# Designing a minibinder for a sigma-70 family factor

The target is a sigma-70 family RNA polymerase sigma factor from a Deltaproteobacteria bacterium.

Target sequence: MRRERIVLDKTLRSLRKGRRDPAFREALEELHATCYRYLLQQLLPRLDQEAQVVVGEFFLDFLRRKRYLEIPREEEAARRWFFKEVAHFVLDRLRICAS

Starting binder sequence: MSLVEEFEEAYRKQGELIIKYIEKREPEKTVAALQEFARIRKYAARKVKDPEAKRKLHKLSLKIMAKVLQALIDVYA

Predicted starting complex, target first:
């Protein structure tokens, strides 16, 4: 738990620096693994067929639109931003209403 | 060819299609191909009952999505 947060903070920091950061690719891979685990555990339990595809769509958008440049500088804000973006993306794709 | 082998081939072919659309920078087709992969996986989950066969298909899907991620990084990052 605490180790996972430390890894995520480092990951988001590297991604925020952009593609010139030497750890950028490794950070993308780590974020992808984190995103997939988050979806399976928190948002899409028992829908692993959907989770992998939603993660793929998320990362297509994330990379194509360079969303990593929008990551907030402060660590807690960066984590909140990331999980909020993932949740919004999932709700838009699965049409889960606030009902 | 066994049922599992047919699904494995379908998974591989769909993965190749996703990667080709990534490489061609066709994001709308990439999304559609990803969604078709999800449909294929849902159908396989319904048809394949053997736990070992389910495990093989799951492992293959993870390998395919890892390749998809690498293609996304190669093209867009």
């Amino acid at each position: 738990m605490r180790r996972e947060r430390i890894v995520l903070d480092k990951t988001l920091r590297s991604l925020r620096k952009g593609r010139r950061d030497p750890a950028f690719r490794e950070a993308l891979e780590e974020l992808h693994a984190t995103c997939y685990r988050y979806l399976l555990q928190q948002l899409l339990p028992r829908l692993d067929q959907e989770a992998q595809v939603v993660v793929g769509e998320f990362f297509l958008d994330f990379l194509r639109r360079k969303r990593y440049l929008e990551i907030p500088r402060e660590e807690e804000a960066a984590r909140r931003w990331f999980f909020k973006e993932v949740a919004h993306f999932v709700l838009d794709r699965l049409r889960i209403c606030a009902s | 060819m066994s049922l599992v082998e047919e699904f494995e081939e379908a998974y591989r072919k769909q993965g190749e299609l996703i990667i080709k659309y990534i490489e061609k920078r066709e994001p709308e087709k990439t999304v559609a191909a990803l969604q078709e992969f999800a449909r294929i996986r849902k159908y396989a989950a319904r048809k394949v009952k053997d736990p070992e066969a389910k495990r093989k298909l799951h492992k293959l899907s993870l390998k395919i999505m890892a390749k998809v991620l690498q293609a996304l990084i190669d093209v867009y990052a």

All structures and binding outcomes here are computed, so treat them as plausible estimates rather than measurements.

## The binder's two contact helices

Round 1 makes P27V and L34D in binder helix 2, where P27 rests against target R64 and L34 against target E57. True or false: these edits would favor binding?

Prediction: False; they strongly disfavor it, and the starting design remains the baseline. No reliable binding arrangement emerges. Aspartate may repel target E57, but its effect cannot be separated from that of P27V.

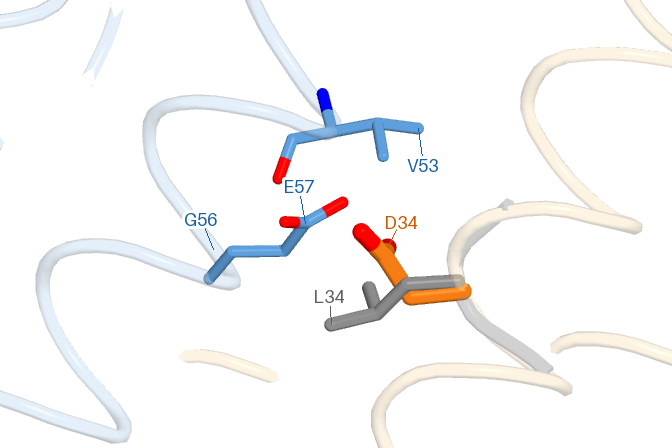
L34D overlaid on the earlier pose, with the old side chain gray, the new one orange, and target V53, G56 and E57 blue. These views use one predicted model apiece and draw its polar contacts as dashes; the text counts only contacts that most of the models share.

Round 2 pairs A38M in helix 2 with M65P in helix 3. Binder A38 touches target V53, and M65 touches target Q52. Would this variant bind less well than the baseline?

Prediction: Yes, far less well, and its placement is uncertain. Proline probably disrupts helix 3, although A38M could also contribute.

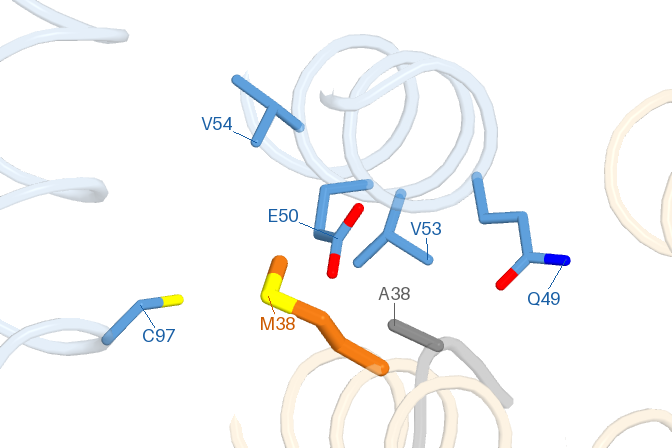
A38M with target Q49, E50 and V53.

Round 3 combines A38L with A66M. Binder A38 meets target V53, while A66 has no steady target contact. How would you characterize the effect on binding?

Prediction: Favorable; binding improves, and both edits enter the baseline. L38 reaches target Q49, E50 and V53, and binder Q35 gains a hydrogen bond to target E57. M66 makes no steady contact, so fuller packing by leucine is a plausible explanation, though neither edit is tested alone.

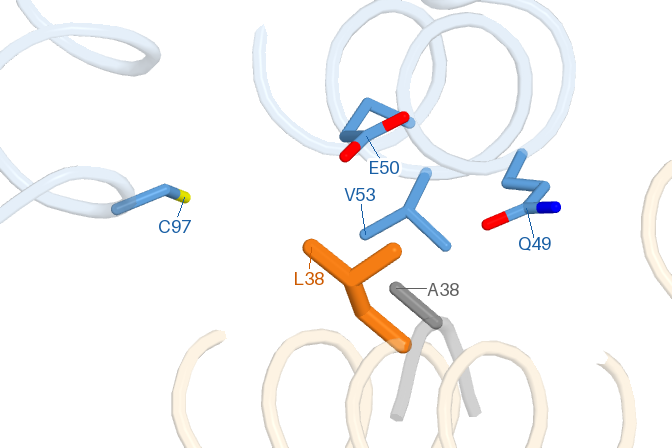
A38L with target Q49, E50 and V53.

Round 4 makes H58K in helix 3, replacing a histidine that hydrogen-bonds to target D48. What outcome would you anticipate?

Prediction: A large decline. K58 forms a salt bridge with target D48, but binder S61 loses its hydrogen bond to target Q52. The long, flexible lysine may fit this polar patch less well than a compact ring.

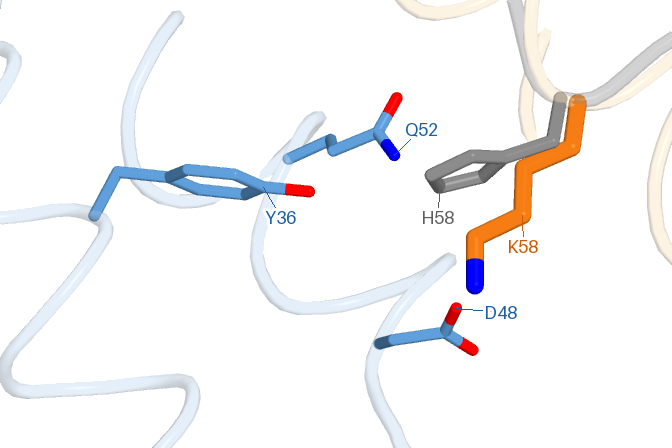
H58K with target Y36, D48 and Q52.

## The binder's C-terminal end

Round 5 introduces Y76D and A77Y. Binder Y76 lies against target L60, L63 and R64, while the terminal A77 touches target F24 and hydrogen-bonds through its backbone to target R19. Is binding increased, decreased or unchanged?

Prediction: Greatly decreased, with no dependable pose. Swapping an aromatic ring for a charge beside two leucines probably costs hydrophobic packing, and tyrosine may be too bulky at position 77.

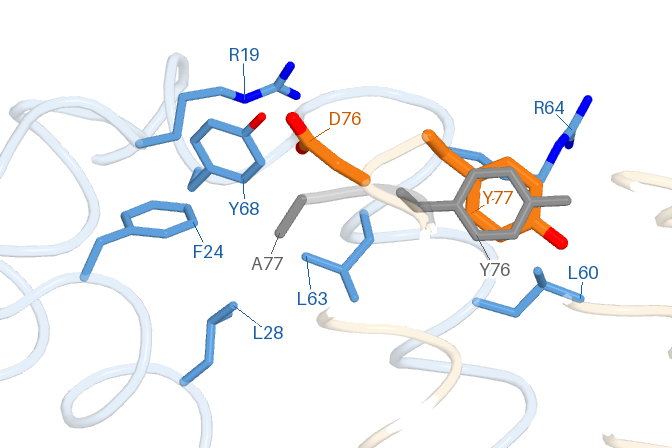
Y76D and A77Y overlaid on the earlier pose, with target R19, F24, L60, L63 and R64.

Round 6 combines L38T with A77Y. Binder L38 covers target Q49, E50 and V53, and A77 meets target R19 and F24. True or false: this pair would favor binding?

Prediction: False; binding is much weaker, and the binder cannot be placed reliably. A77Y is again a suspect, but threonine also offers less nonpolar surface than leucine and suits helices less well.

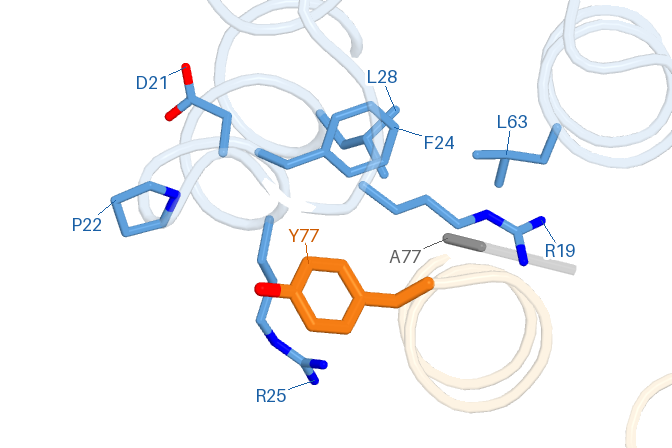
A77Y with target R19, F24 and R25.

Round 7 makes A77M alone, replacing the alanine beside target R19 and F24. Would the variant bind less well than the baseline?

Prediction: Yes, less well. M77 keeps both contacts and also reaches target R25, so the contacts do not explain the decline. This position may simply prefer a small side chain.

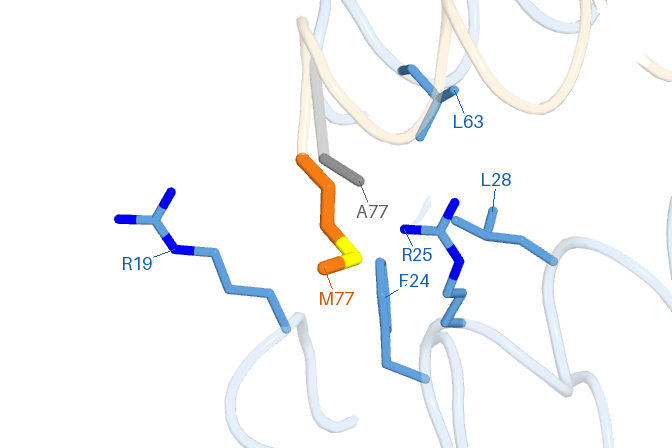
A77M with target R19, F24 and R25.

## Polar contacts and central packing

Round 8 makes Q35R and Q70S. Binder Q35 hydrogen-bonds to target E57, and Q70 to target R25 and E29. How would you describe the effect on binding?

Prediction: Favorable, and both edits join the baseline. R35 forms a salt bridge with target E57 and lies against target R93 despite their like charges. S70 keeps the bond to target R25, while binder H58 loses its bond to target D48. The new charge pair may outweigh these costs, though either edit could supply the gain.

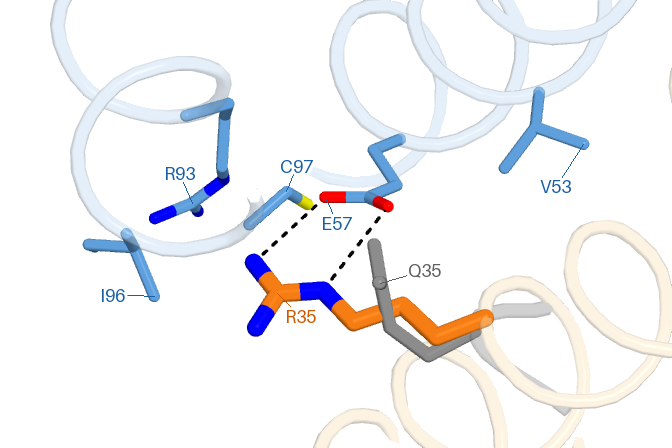
Q35R with target E57, R93 and I96.

Round 9 tries L38A and M65E. Binder L38 contacts target Q49, E50 and V53, and M65 leans on target Q52. What would you expect for binding?

Prediction: A steep decline. A38 reaches only target V53, and E65 hardly meets target Q52. Both edits remove nonpolar surface, so thinner packing is a likely cause.

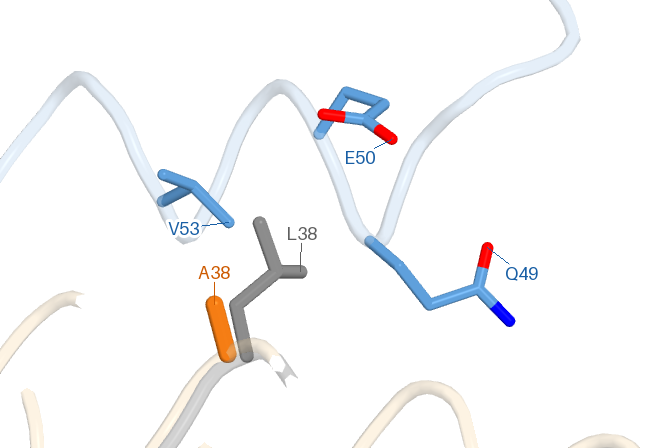
L38A with target Q49, E50 and V53.

Round 10 pairs L62I with A77E. Binder L62 sits against target Y36 and Q52, and A77 against target R19 and F24. Does binding rise, fall or hold steady?

Prediction: It falls sharply. I62 loses target Y36 and only grazes Q52, while E77 keeps alanine's contacts and adds packing against target R19. Isoleucine's branching near the backbone may spoil the fit, and a larger terminal residue may also cost something.

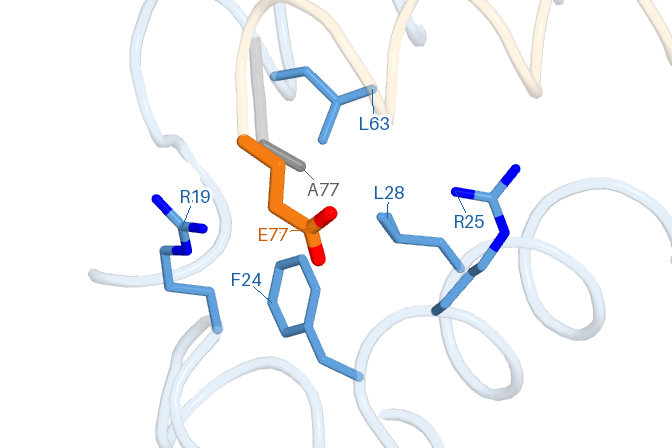
A77E with target R19, F24 and R25.

Round 11 makes H58K in the current baseline, where H58 only brushes target Y36, D48 and Q52. True or false: lysine would favor binding here?

Prediction: False; it strongly disfavors binding. The salt bridge to target D48 forms again, but binder L62 loses its packing with target Q52, as does L69 with target E29. In both backgrounds, lysine appears to unsettle other helix 3 contacts.

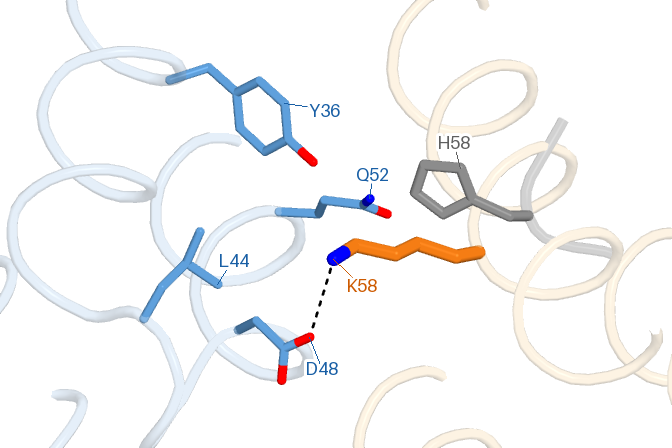
H58K with target Y36, L44, D48 and Q52.

Round 12 combines K42R and L72F. Binder K42 forms a salt bridge with target E50, and L72 nestles against target F59 and L60. Would this variant bind less well?

Prediction: Yes, far less well. R42 keeps the bridge and adds a hydrogen bond to the backbone of target C97. F72 touches target G56 and L60 but loses F59, suggesting that the rigid ring fits poorly, although it is not tested alone.

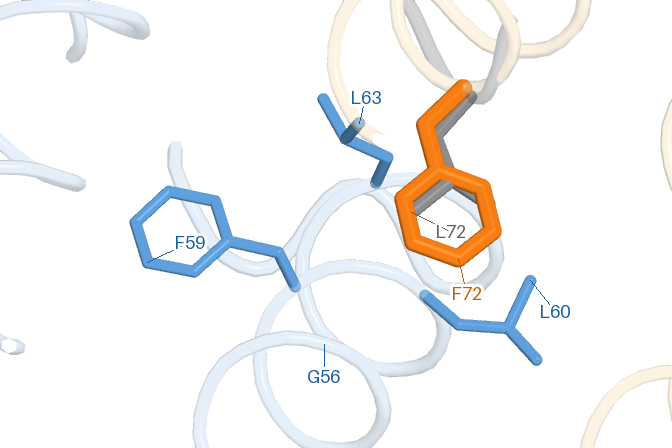
L72F with target G56, F59 and L60.

Round 13 pairs L34Y with K42R. Binder L34 touches target E57, and K42 pairs with target E50. How would you characterize the effect?

Prediction: Neutral; binding is about the same, and the baseline stays. Y34 spreads across target V53, G56 and E57, and R42 retains the salt bridge, yet the added contact brings no clear benefit. K42R seems tolerable here, which points toward L72F in the previous round.

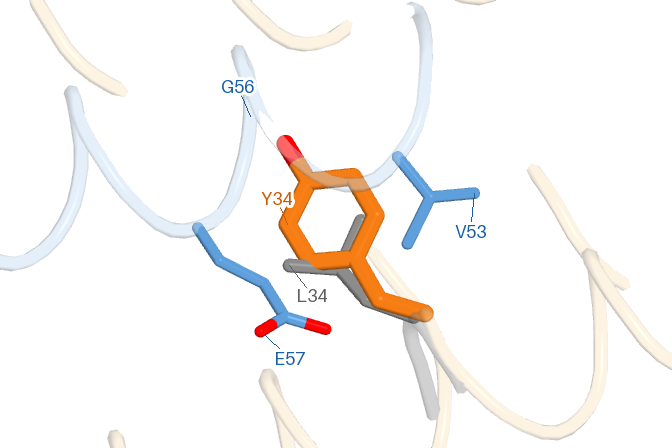
L34Y with target V53, G56 and E57.

## Around target R25, E29 and H32

Round 14 makes D74T in helix 3, where D74 forms a salt bridge with target R25. What outcome would you anticipate?

Prediction: A decline. T74 scarcely reaches target R25. Although binder H58 regains its hydrogen bond to target D48, the lost charge pair probably matters more.

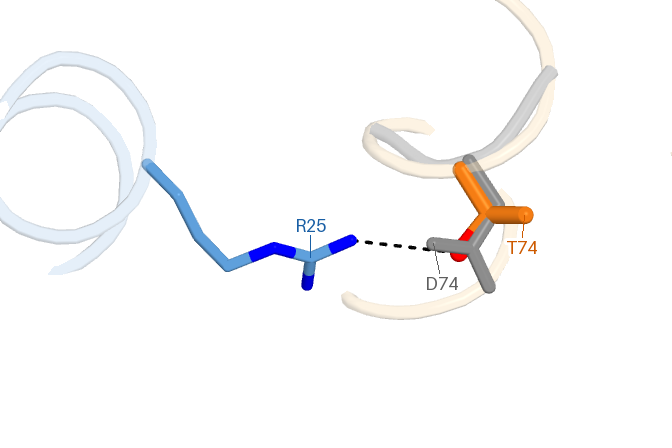
D74T with target R25.

Round 15 introduces M65Y and L69M. Binder M65 contacts target Q52, and L69 contacts target E29, H32 and F59. Is binding increased, decreased or unchanged?

Prediction: Decreased. Y65 hydrogen-bonds to target H32 and touches Y36 and Q52, while M69 loses target E29. Hydrogen bonds also disappear between binder R41 and the target Q49 backbone, and between binder S61 and target Q52. Accommodating the pair may shift the helices.

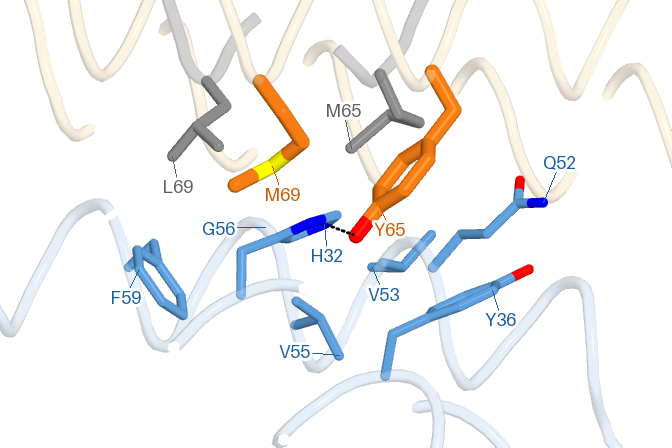
M65Y and L69M with target H32, Y36, Q52 and F59.

Round 16 makes R35K and L69K. Binder R35 pairs with target E57 and touches R93, while L69 lies against target E29, H32 and F59. True or false: the lysines would favor binding?

Prediction: False; binding suffers greatly. K35 loses the salt bridge. K69 keeps leucine's neighbors and gains a bridge to target E29, but binder S61 and S70 lose their hydrogen bonds. Lysine's shorter reach at 35 and a charge beside target F59 could both contribute.

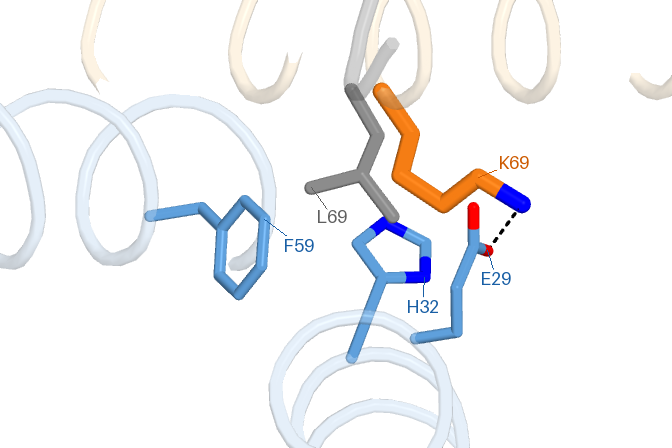
L69K with target E29, H32 and F59.

Round 17 combines D74I with A77V. Binder D74 pairs with target R25, and A77 contacts target R19 and F24. Would this variant bind less well than the baseline?

Prediction: Yes, much less well. I74 has no steady target contact, and V77 touches target R19 and F24 without the backbone hydrogen bond. Binder S70 also releases target R25. Together, the edits probably strip this end of its polar anchors.

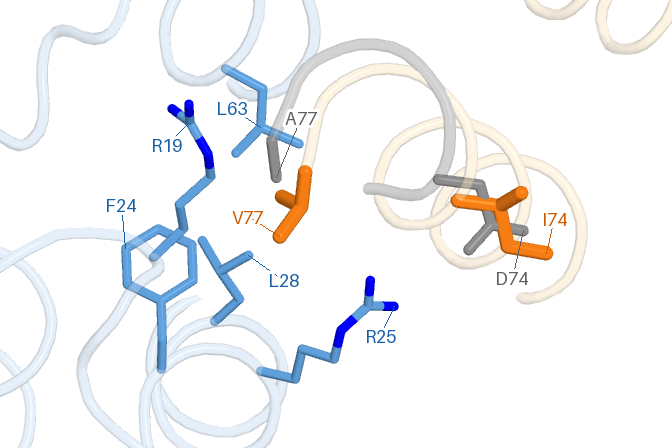
A77V and D74I with target R19, F24 and R25.

## Beside target Q49 and Q52

Round 18 makes R41L in helix 2. Binder R41 lies against target Q49 and Q52, hydrogen-bonding to Q52 and to the backbone of Q49. How would you characterize the effect on binding?

Prediction: Favorable; binding improves, and R41L enters the baseline. L41 touches only target Q49, while binder L34 gains target V53 and H58 bonds to target D48 again. Leucine may be cheaper to bury than a flexible, charged arginine, letting its neighbors settle.

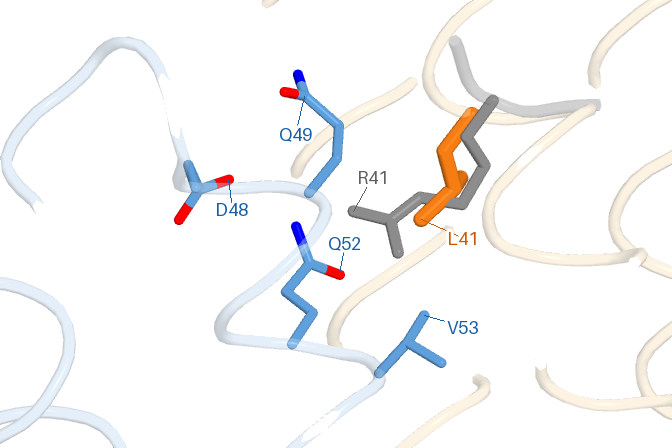
R41L with target D48, Q49, Q52 and V53.

## The whole interface

The best design carries Q35R, A38L, R41L, A66M and Q70S, and is predicted to bind far better than the start, with a confidently modelled interface.

Final binder sequence: MSLVEEFEEAYRKQGELIIKYIEKREPEKTVAALREFLRILKYAARKVKDPEAKRKLHKLSLKIMMKVLSALIDVYA

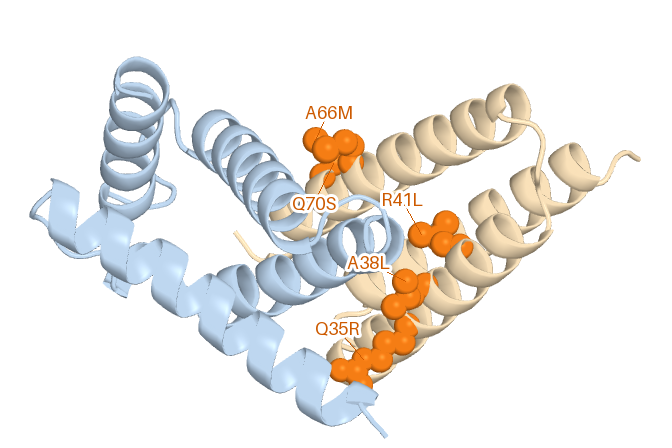
The final complex, with the target pale blue, the binder pale orange and side chains that differ from the start as orange spheres.

On binder helix 2, the predictions favor leucines at 38 and 41 against the target surface around Q49. Positive residues flank them: R35 facing target E57, and K42 facing target E50.

On helix 3, they favor keeping L62 and M65 near target Q52, and L69, L72 and Y76 over the hydrophobic patch formed by target F59, L60 and L63. Much of this evidence comes from paired edits. Single edits support histidine at 58 near target D48, aspartate at 74 opposite target R25, and a small alanine at 77.

The predictions argue against proline within helix 3, new charges at packing positions, lysine at 58 and a larger terminal residue. They favor side chains that fit without disturbing their neighbors, since an added salt bridge or hydrogen bond often accompanies weaker predicted binding.